# Design review: a helical minibinder on a GNAT family N-acetyltransferase

## The starting design and how it sits

The target is a GNAT family N-acetyltransferase from Nitrososphaerota archaeon, and the sequence used here may be one domain of it. Enzymes of this family typically move an acetyl group from acetyl-CoA onto an amine.

Target sequence: MPELRLLVASDAEKLARLLRTCWLDTYKGILPDSVIQTAITVWQSKESLLRGLRNPRAFYSGCFEDGKLVGMVSAGKIDEGTLKIFQLYVLPSHQRRGIGSRLMDAAIEHFKGAGKVVLDVEDGNQKGISFYSKYGFTYEGRTVVKIGGEEIPCLLGELHL

The binder is a 78-residue minibinder built from helices.

Starting design: SKKYYSNLFYLKLFGDALLRAFEEALEKGVKDEDEIIREMFKVWDDVVDNSDGKSPEELKDEFSRRLEELVKKLVKRQ

Folding the sequences together gives this model.
């Protein structure tokens, strides 16, 4: 049975492997391969991940199956009443098993007292858009995210608790 | 009042500058990727540690300027 727990600094290598796999899957055909590899090298580096994992104000949780990290969520409050979901990833092989919902539930429970949850989702990410809509998010606007000089249009998602 | 900022907020704010500086350093002949990454995150720590009273746009501009200076320094070490 998949098990949820907080991620700690010693999970950094498992987290890097999960994020690399999910990033390659997510951006294949959307970003140039060199941009994807550069972003993985820098943003999913040990230096970057440890700063997130060691931040006491950030929530990192992972779903483990037989010792393997198969999904993760990262989240934090951006003001008194608003929780932001920064990352939500589940391995492609483990999707559609309720893992994403369990991770989202864990983030919301951790930050009891928030009245609103917000996130960005890439405009072309149909799986993510569908998942968040089914979970209860509505899309309230648009923004653009830059990755290596490439502009990725995103939807701004909002969930009222 | 001031807004709370997580390290993930800063990654979104600074992330593109990190990628550009990393690529520029490599293009200009800096060979030690781990050194580039370590040095960029030292700049990150300094900008974050001295962020009180600055807007996100000010922080982004400051970080970008500091990374340009860092790349010049790393190139000179070659």
């Amino acid at each position: 049975m998949p098990e949820l727990r907080l991620l700690v600094a010693s999970d950094a290598e498992k987290l890097a492997r999960l994020l690399r796999t999910c990033w390659l899957d997510t951006y294949k055909g959307i970003l140039p391969d060199s941009v994807i590899q550069t972003a993985i090298t820098v943003w999913q580096s040990k230096e970057s991940l440890l700063r997130g994992l060691r931040n006491p104000r950030a929530f990192y949780s992972g779903c483990f199956e037989d010792g393997k990290l198969v999904g993760m969520v990262s989240a934090g409050k951006i003001d008194e009443g608003t929780l932001k979901i920064f990352q939500l990833y589940v391995l492609p092989s483990h999707q559609r098993r309720g893992i994403g919902s369990r991770l989202m539930d864990a983030a919301i429970e951790h930050f009891k007292g928030a009245g609103k949850v917000v996130l960005d989702v890439e405009d072309g990410n149909q799986k993510g858009i569908s998942f968040y809509s089914k979970y209860g998010f509505t899309y309230e606007g648009r923004t653009v995210v830059k990755i290596g000089g490439e502009e990725i249009p995103c939807l701004l998602g909002e969930l009222h608790l | 009042s001031k807004k709370y900022y997580s390290n993930l907020f800063y990654l979104k704010l600074f992330g593109d500058a990190l990628l550009r500086a990393f690529e520029e350093a490599l293009e200009k002949g800096v060979k030690d990727e781990d050194e580039i990454i370590r040095e960029m995150f030292k700049v990150w720590d300094d900008v974050v540690d001295n962020s009180d009273g600055k807007s996100p746009e000010e922080l982004k501009d400051e970080f970008s300027r500091r990374l340009e200076e860092l790349v010049k320094k790393l190139v000179k070490r070659q």

All structures and outcomes here are computed, not measured: each change in binding reflects how a structure prediction model scores the interface of that variant. Whether any of these designs binds in reality is unknown.

Helix 1 of the binder does most of the touching. Its L19 lies against the target's T38, A39, V42, W43, I147 and G148, and F22 covers T38, T41 and V42 close by. L18 rests on the target's V42 and L11 on its W43, while the backbone of G15 hydrogen-bonds to W43. Further toward the binder's N-terminus, L8 meets the target's Y60 and F86, and N7 sits on R51 and G52.

The rim of helix 1 is more polar. D16 lies along the target's K146, and its side chain hydrogen-bonds to the backbone of G148 and G149. K12 forms a salt bridge with the target's D120 and also sits near K84, which carries the same charge. E23 hydrogen-bonds to T38.

Helix 2 of the binder covers the neighboring stretch of target helix. I37 touches T41 and E47, M40 touches V42, F41 spans E47, S48 and R51, and D45 forms a salt bridge with R51. This design is the first baseline.

## Helix 2 and the target's R51

Trial 1 makes one substitution, D45->M. Predicted affinity is much lower, and the baseline stays as it was. In the baseline, D45 near the end of the binder's helix 2 pairs its negative charge with the positive charge of the target's R51. Methionine is uncharged and cannot form that salt bridge, which is a likely reason for the drop. The model gives no reliable placement for this variant, so no new contacts can be read.

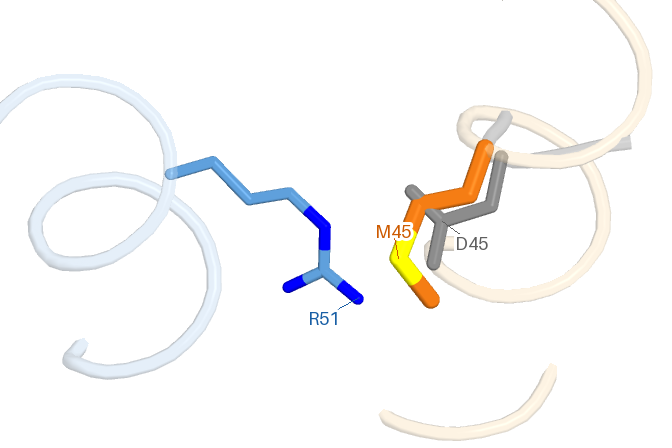
D45->M on the binder, with the old side chain in gray, the new one in orange and the target's R51 in blue; the variant is laid onto the earlier design's pose. Throughout, dashed lines are the polar contacts of just the one model drawn; the discussion ignores those that don't recur across predictions.

## Along helix 1, from the leading loop to its far end

Trial 2 substitutes L19->A in the middle of the binder's helix 1. The modelled interaction becomes far weaker, and the baseline is kept. L19 reaches more of the target than any other side chain in the starting design, touching T38, A39, V42, W43, I147 and G148. Alanine is also nonpolar but much smaller, so the loss probably comes from greasy surface that it cannot replace. Here too the variant has no dependable pose.

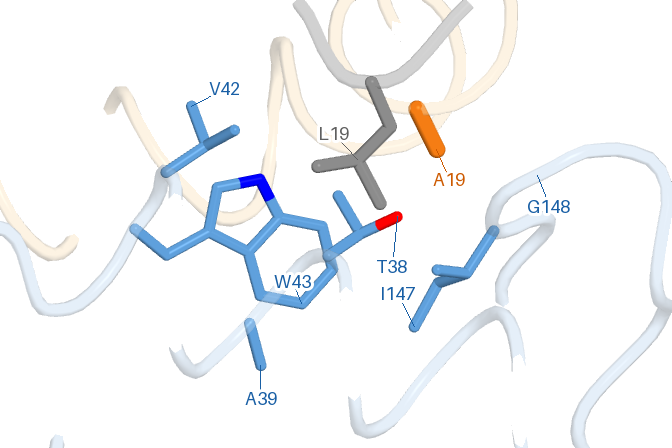
L19->A on the binder, beside the target's T38, A39, V42, W43, I147 and G148.

Trial 3 combines three substitutions: K3->E in the loop before helix 1, L8->P near the start of that helix, and E23->M further along it. Predicted affinity is higher, and all three are carried into the new baseline. K3 was only marginally near the target's I78 and D79, and E3 makes no steady contact. P8 still lies against F86 but meets A58 where L8 met Y60. M23 gives up the hydrogen bond to T38 and instead rests on T38 and G148. L18, which is not edited, loses its firm contact with V42. Because the three arrive together, the gain can't be assigned to any one of them.

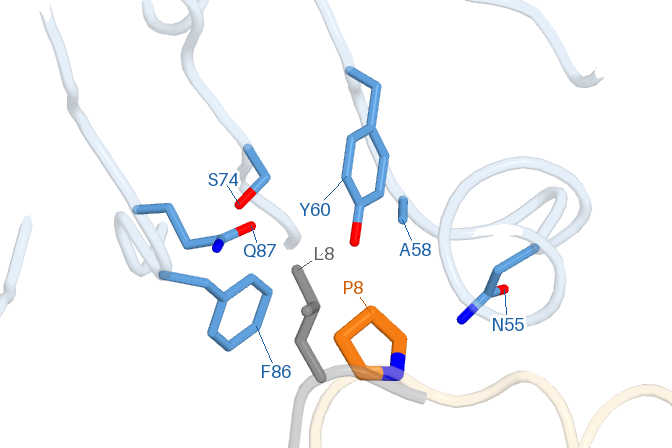
L8->P on the binder, with the target's N55, A58, Y60, S74, F86 and Q87.

Trial 4 tests D16->E on helix 1 of the binder. The modelled interaction is far weaker, so D16 stays. In this baseline D16 lies along the target's K146 and its side chain hydrogen-bonds to the backbone of G148. Glutamate carries the same negative charge on a slightly longer side chain, so the chemistry changes little. With no trustworthy pose for the variant, the contacts do not explain so large a drop.

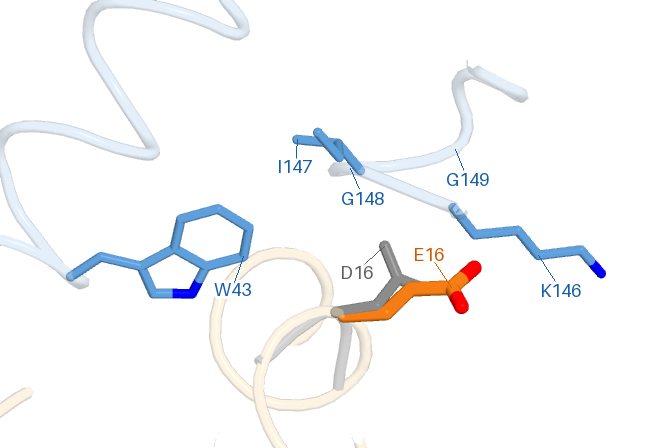
D16->E on the binder, near the target's W43, K146, I147, G148 and G149, with the variant laid onto the earlier design's pose.

Trial 5 changes three helix 1 positions at once: P8->D, F22->L and M23->E. Predicted affinity falls a long way, and none of the three is kept. In the baseline, P8 rests on the target's A58 and F86, F22 on T38, T41 and V42, and M23 on T38 and G148. The set puts charge at two nonpolar contacts and shrinks a third, which may be poorly suited to these surfaces. The trial doesn't show which substitution matters most, and the model finds no settled pose to consult.

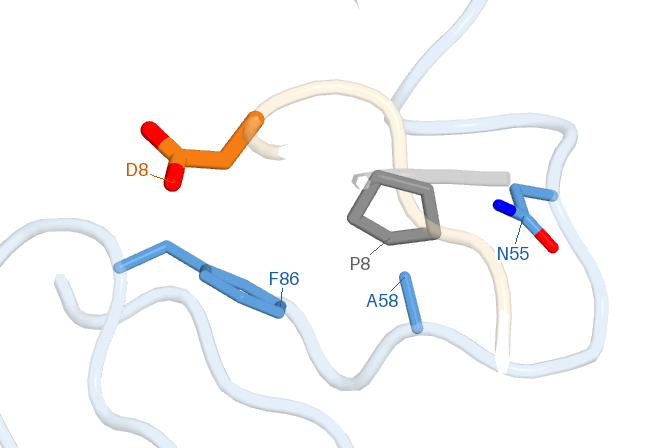
P8->D on the binder, with the target's N55, A58 and F86.

Trial 6 also joins three substitutions: S6->Q in the leading loop, G15->F on helix 1 and M40->Q on helix 2. The modelled interaction becomes much weaker, and the baseline is unchanged. S6 and M40 are only lightly involved beforehand, near the target's N55 and V42 respectively. G15 has a clearer role, with its backbone hydrogen-bonded to W43. A bulky phenylalanine in place of a glycine this close to the target could be disruptive, but the trial does not separate it from the other two, and the variant's pose is unreliable.

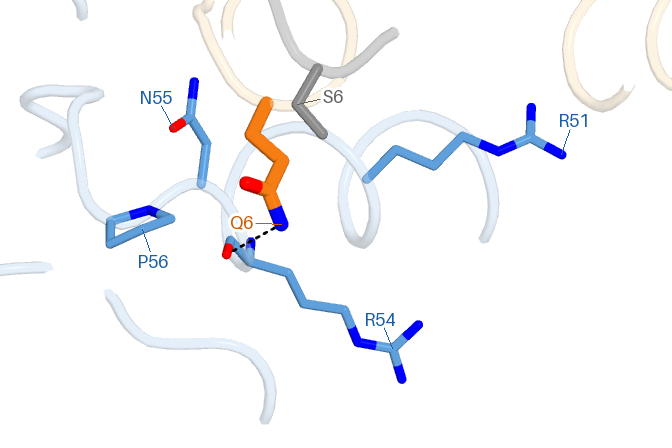
S6->Q on the binder, with the target's R51, R54, N55 and P56.

## Helix 2 over the target's E47, S48 and R51

Trial 7 substitutes F41->L on the binder's helix 2. Predicted affinity is much lower, and F41 remains in the baseline. Its ring lies across the target's E47, S48 and R51. Leucine is still nonpolar but smaller and not aromatic, so it probably covers this patch less well. The model offers no firm pose from which to check that.

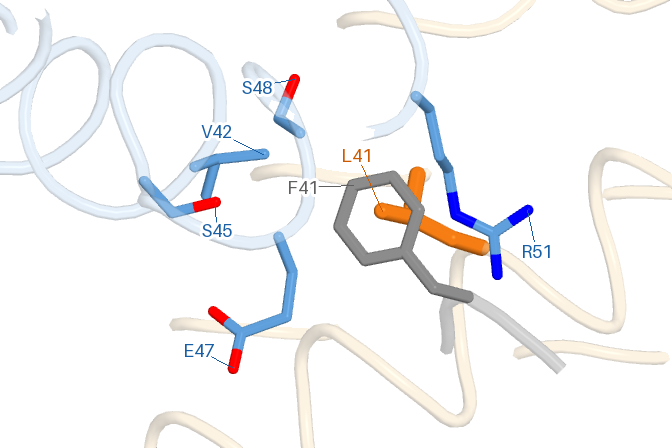
F41->L on the binder, facing the target's V42, S45, E47, S48 and R51.

Trial 8 makes L18->F and L19->Y on helix 1 together with F41->R on helix 2. The predicted binding is far weaker, and the baseline stands. L18 only grazes the target's V42 and W43, whereas L19 and F41 hold two of the broadest contacts in the interface. The set enlarges two side chains and replaces an aromatic ring with a positive charge near the target's own R51. Any of these could contribute, and without a confident placement the trial can't say which.

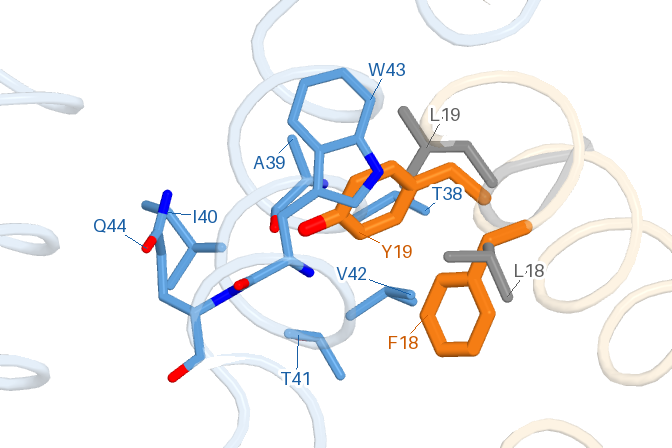
L19->Y and L18->F on the binder, beside the target's T38, A39, I40, T41, V42, W43 and Q44, with the variant laid onto the earlier design's pose.

Trial 9 returns to the same helix 2 position with F41->Y alone. Once more the modelled affinity drops sharply, and F41 is retained. Tyrosine keeps the aromatic ring that leucine lacks, so losing the ring cannot be the cause here. What it adds is a polar hydroxyl, which may not suit the surroundings of the target's E47, S48 and R51. That remains a guess, since this variant too lacks a dependable pose.

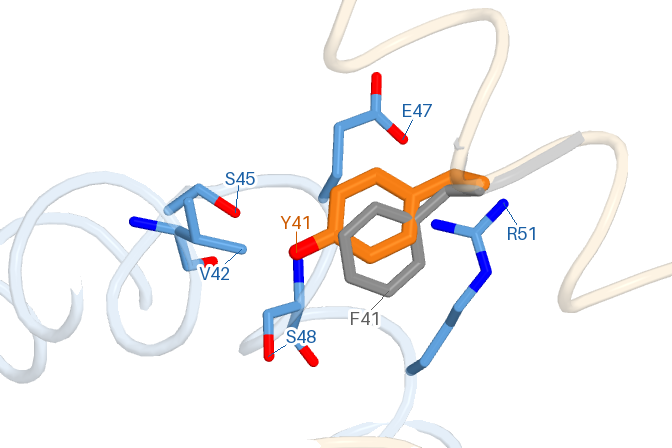
F41->Y on the binder, with the target's V42, S45, E47, S48 and R51, and the variant laid onto the earlier design's pose.

## The edge near K84 and the N-terminal turn

Trial 10 substitutes K12->Q on helix 1 of the binder. Predicted affinity is higher, and Q12 joins the baseline. By this stage K12 has only a faint contact with the target's D120. Q12 hydrogen-bonds to K84 and lies against F86. Glutamine is neutral, so a plausible reason for the gain is that it removes a positive charge from the neighborhood of the target's positively charged K84.

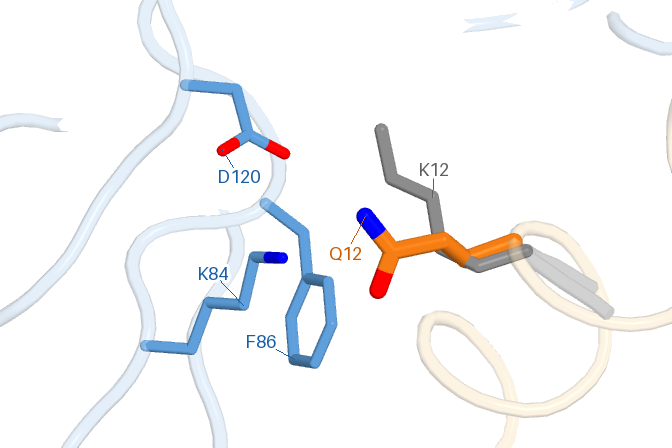
K12->Q on the binder, with the target's K84, F86 and D120.

Trial 11 combines E3->P and Y4->R in the leading loop with F41->M on helix 2. The modelled interaction is much weaker, and the baseline does not change. This time the pose can be read. E3 had only a slight contact with the target's R57, and P3 has none that lasts. Y4 had rested on K77, D79 and E80 and hydrogen-bonded to E80, and R4 loses all of that. M41 holds on to R51 but no longer covers E47 or S48. Elsewhere, N7 loses its hydrogen bond to the backbone of R51, and I37 loses E47. Contacts disappear at both ends of the interface, so the drop has no single owner.

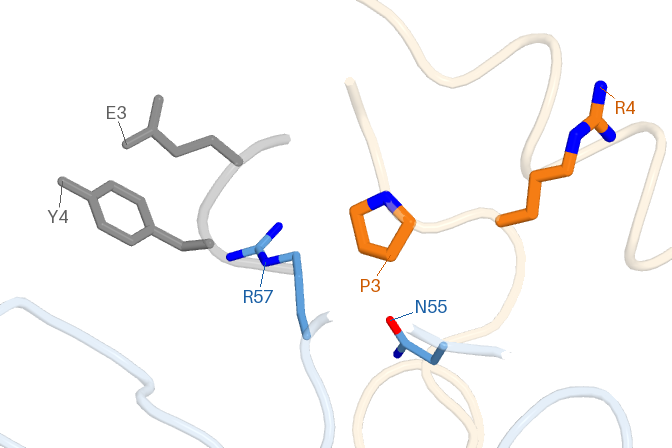
Y4->R and E3->P on the binder, near the target's N55 and R57, with the old binder laid onto the new pose.

Trial 12 substitutes N7->F at the start of the binder's helix 1. Predicted affinity is higher, and F7 enters the baseline. N7 had hydrogen-bonded to the backbone of the target's R51 and lain against R51 and N55. F7 covers S48, R51, G52 and N55, and its backbone hydrogen-bonds to N55. The larger aromatic side chain probably gains by burying more surface, which would outweigh the lost polar contact. Around it, I37 picks up V42, while P8 lets go of Y60 and W44 of R51.

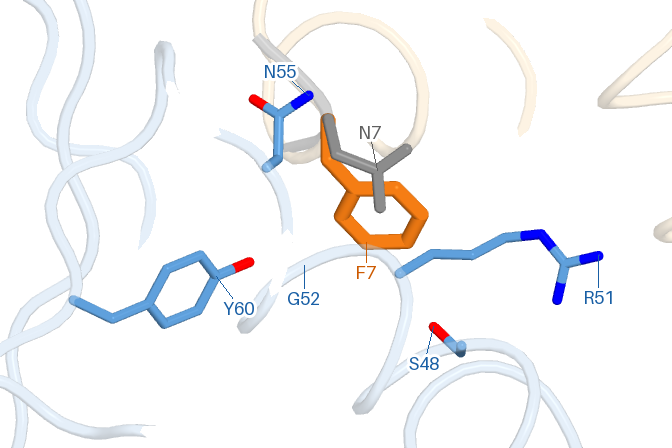
N7->F on the binder, with the target's S48, R51, G52, N55 and Y60.

## The glycine pair, and positions around it

Trial 13 makes K2->N in the leading loop with F9->Y and D16->E on helix 1. Predicted affinity is essentially unchanged, and the baseline is kept. K2 had a marginal contact with the target's R57, and N2 has no steady one. Y9 lies against I78 and F86 just as F9 did. E16 keeps K146 and its hydrogen bonds to the backbone of G148 and G149, and also touches I147 and G148. In exchange, R20 comes away from both glycines and I37 from V42. The new contacts and the lost ones may roughly cancel.

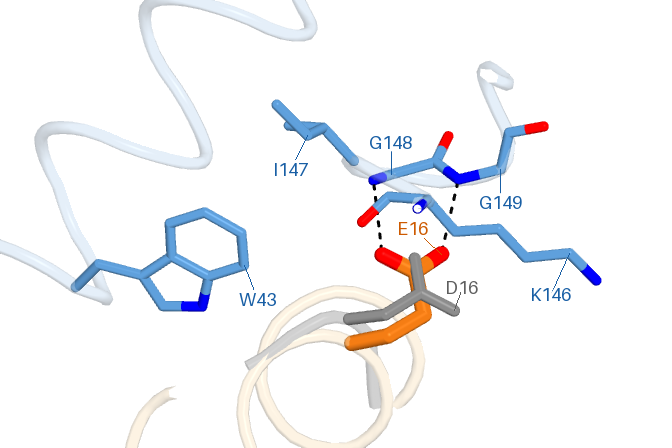
D16->E on the binder, with the target's W43, K146, I147, G148 and G149.

Trial 14 tests D16->E by itself. The modelled interaction holds level, so the baseline remains. The contacts shift as they did in the previous trial: E16 adds I147 and G148, R20 leaves G148 and G149, and I37 leaves V42. This is the same substitution that did so badly in Trial 4, but the baseline now also contains Q12 and F7. Either change, or uncertainty in the modelling, might account for the difference, and the contacts do not settle it.

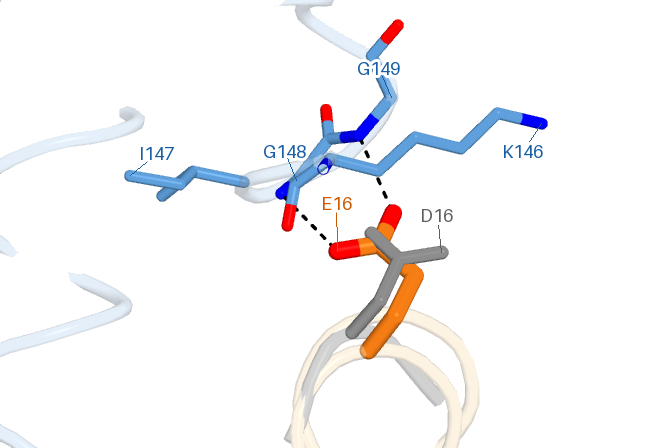
D16->E on the binder, with the target's K146, I147, G148 and G149.

Trial 15 isolates K2->N. Predicted affinity shows no real change, and K2 stays. The backbone of N2 hydrogen-bonds to the target's R57, where K2 had only brushed against it, while I37 loses V42. A backbone hydrogen bond doesn't depend directly on the side chain, so this position seems to offer little for side-chain chemistry to improve.

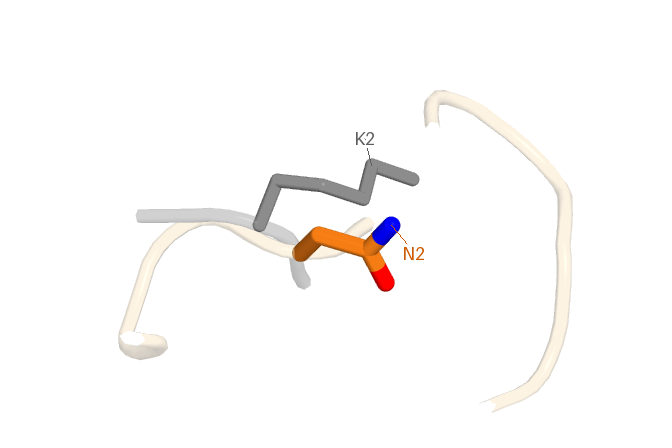
K2->N on the binder, where no target residue is close enough to be drawn.

Trial 16 combines F9->Y and D16->E on helix 1 with K76->A on helix 3. The predicted strength is about the same, and the baseline holds. Y9 again covers the target's I78 and F86, and E16 again reaches K146, I147 and G148 while keeping its hydrogen bonds to the glycine backbone. Position 76 has no steady contact before or after. Y4 gives up K77, D79 and its hydrogen bond to E80, yet the overall prediction doesn't fall, so those contacts may matter less than they appear to.

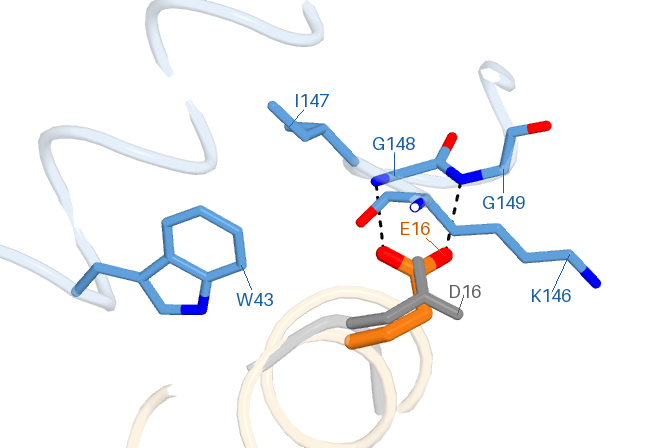
D16->E on the binder, with the target's W43, K146, I147, G148 and G149.

## The R51–N55 surface, helix 1 and a distant loop

Trial 17 substitutes F7->W at the start of helix 1. The modelled interaction gets weaker, and F7 is kept. W7 touches the same target residues, S48, R51, G52 and N55, and its side chain hydrogen-bonds to the backbone of S48. The backbone hydrogen bond to N55 is gone. P8 regains Y60 and L18 regains V42, while I37 loses V42. Tryptophan is larger than phenylalanine and may simply be more than this site holds comfortably.

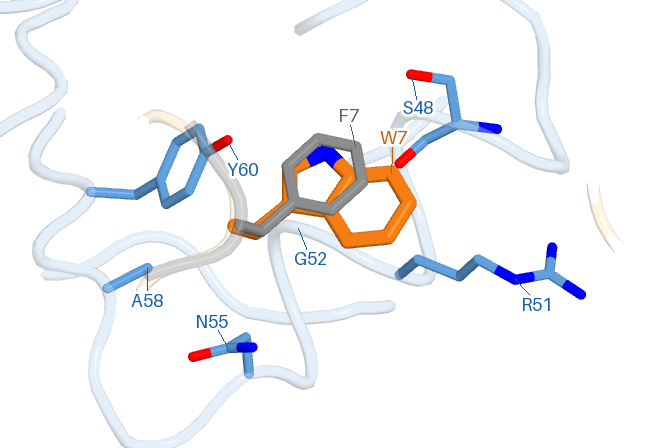
F7->W on the binder, with the target's S48, R51, G52, N55, A58 and Y60.

Trial 18 tests S55->T in a binder loop. Predicted affinity is unaltered, and S55 remains. Neither side chain has a steady contact with the target, and the two are chemically similar, so a flat result is unsurprising.

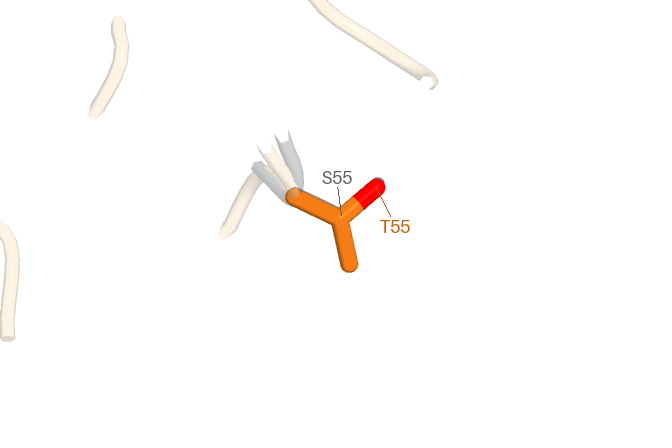
S55->T on the binder, where no target residue is close enough to be drawn.

Trial 19 substitutes L18->S on helix 1. The predicted interaction is far weaker, and L18 stays. L18 has only a light contact with the target's V42 and W43. S18 forms a hydrogen bond to W43, but I37 on helix 2 loses S45 and E47. The likely cost is nonpolar surface, which a small polar serine can't supply and one hydrogen bond doesn't repay.

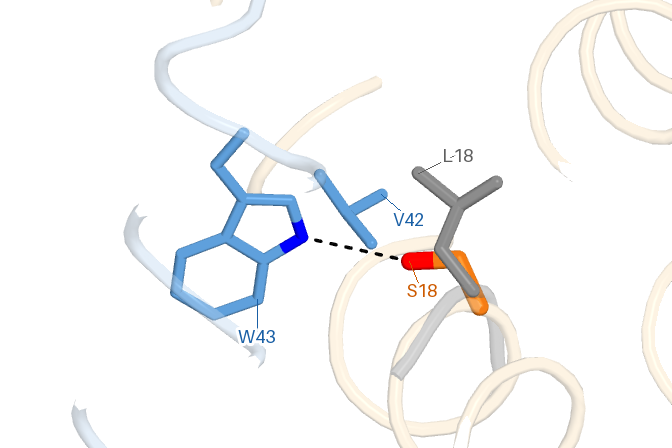
L18->S on the binder, with the target's V42 and W43.

## The best design

The best design is the baseline left after Trial 19. It carries K3->E, N7->F, L8->P, K12->Q and E23->M, and its predicted affinity is much higher than that of the starting design. The model is confident in its interface.

Final design: SKEYYSFPFYLQLFGDALLRAFMEALEKGVKDEDEIIREMFKVWDDVVDNSDGKSPEELKDEFSRRLEELVKKLVKRQ

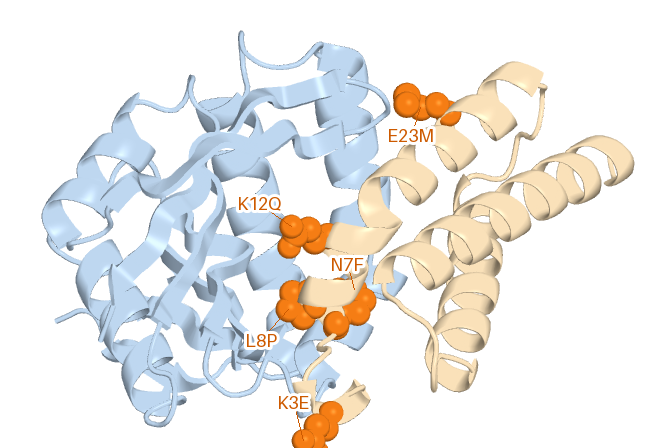
The whole final complex, with the target in pale blue, the binder in pale orange, and the side chains that differ from the start shown as orange spheres.

## What this target wants from a binder

The predictions favor a nonpolar center. The target's T38, A39, V42, W43 and I147 suit a leucine at binder position 19: alanine alone is much worse, and tyrosine fails as part of a set. L18 is worth keeping despite its light contact, since serine alone costs a great deal. F22 covers the same region, but leucine there was tried only alongside other changes.

Over the target's E47, S48 and R51, phenylalanine at position 41 is the clear preference. Leucine and tyrosine each fail alone, and methionine and arginine fail in combinations. Beside it, an acid at position 45 suits R51, and losing that charge is costly.

At position 7, the stretch from S48 to N55 favors a mid-sized aromatic: phenylalanine is predicted to beat both asparagine and tryptophan. Near K84, a neutral polar side chain at position 12 is preferred to a lysine.

An acid at position 16 suits K146 and the backbone of G148 and G149. Aspartate is the safer choice, because glutamate fails in one baseline and matches it in a later one. E3, P8 and M23 are worth keeping as a group, with their separate shares unknown.

The predictions advise against shrinking or adding polarity to the central nonpolar contacts, and against placing positive charge near K84. Be wary of filling G15, though that was tested only in company. Positions 2, 9, 55 and 76 look tolerant of the few changes tried, so they offer freedom more than affinity.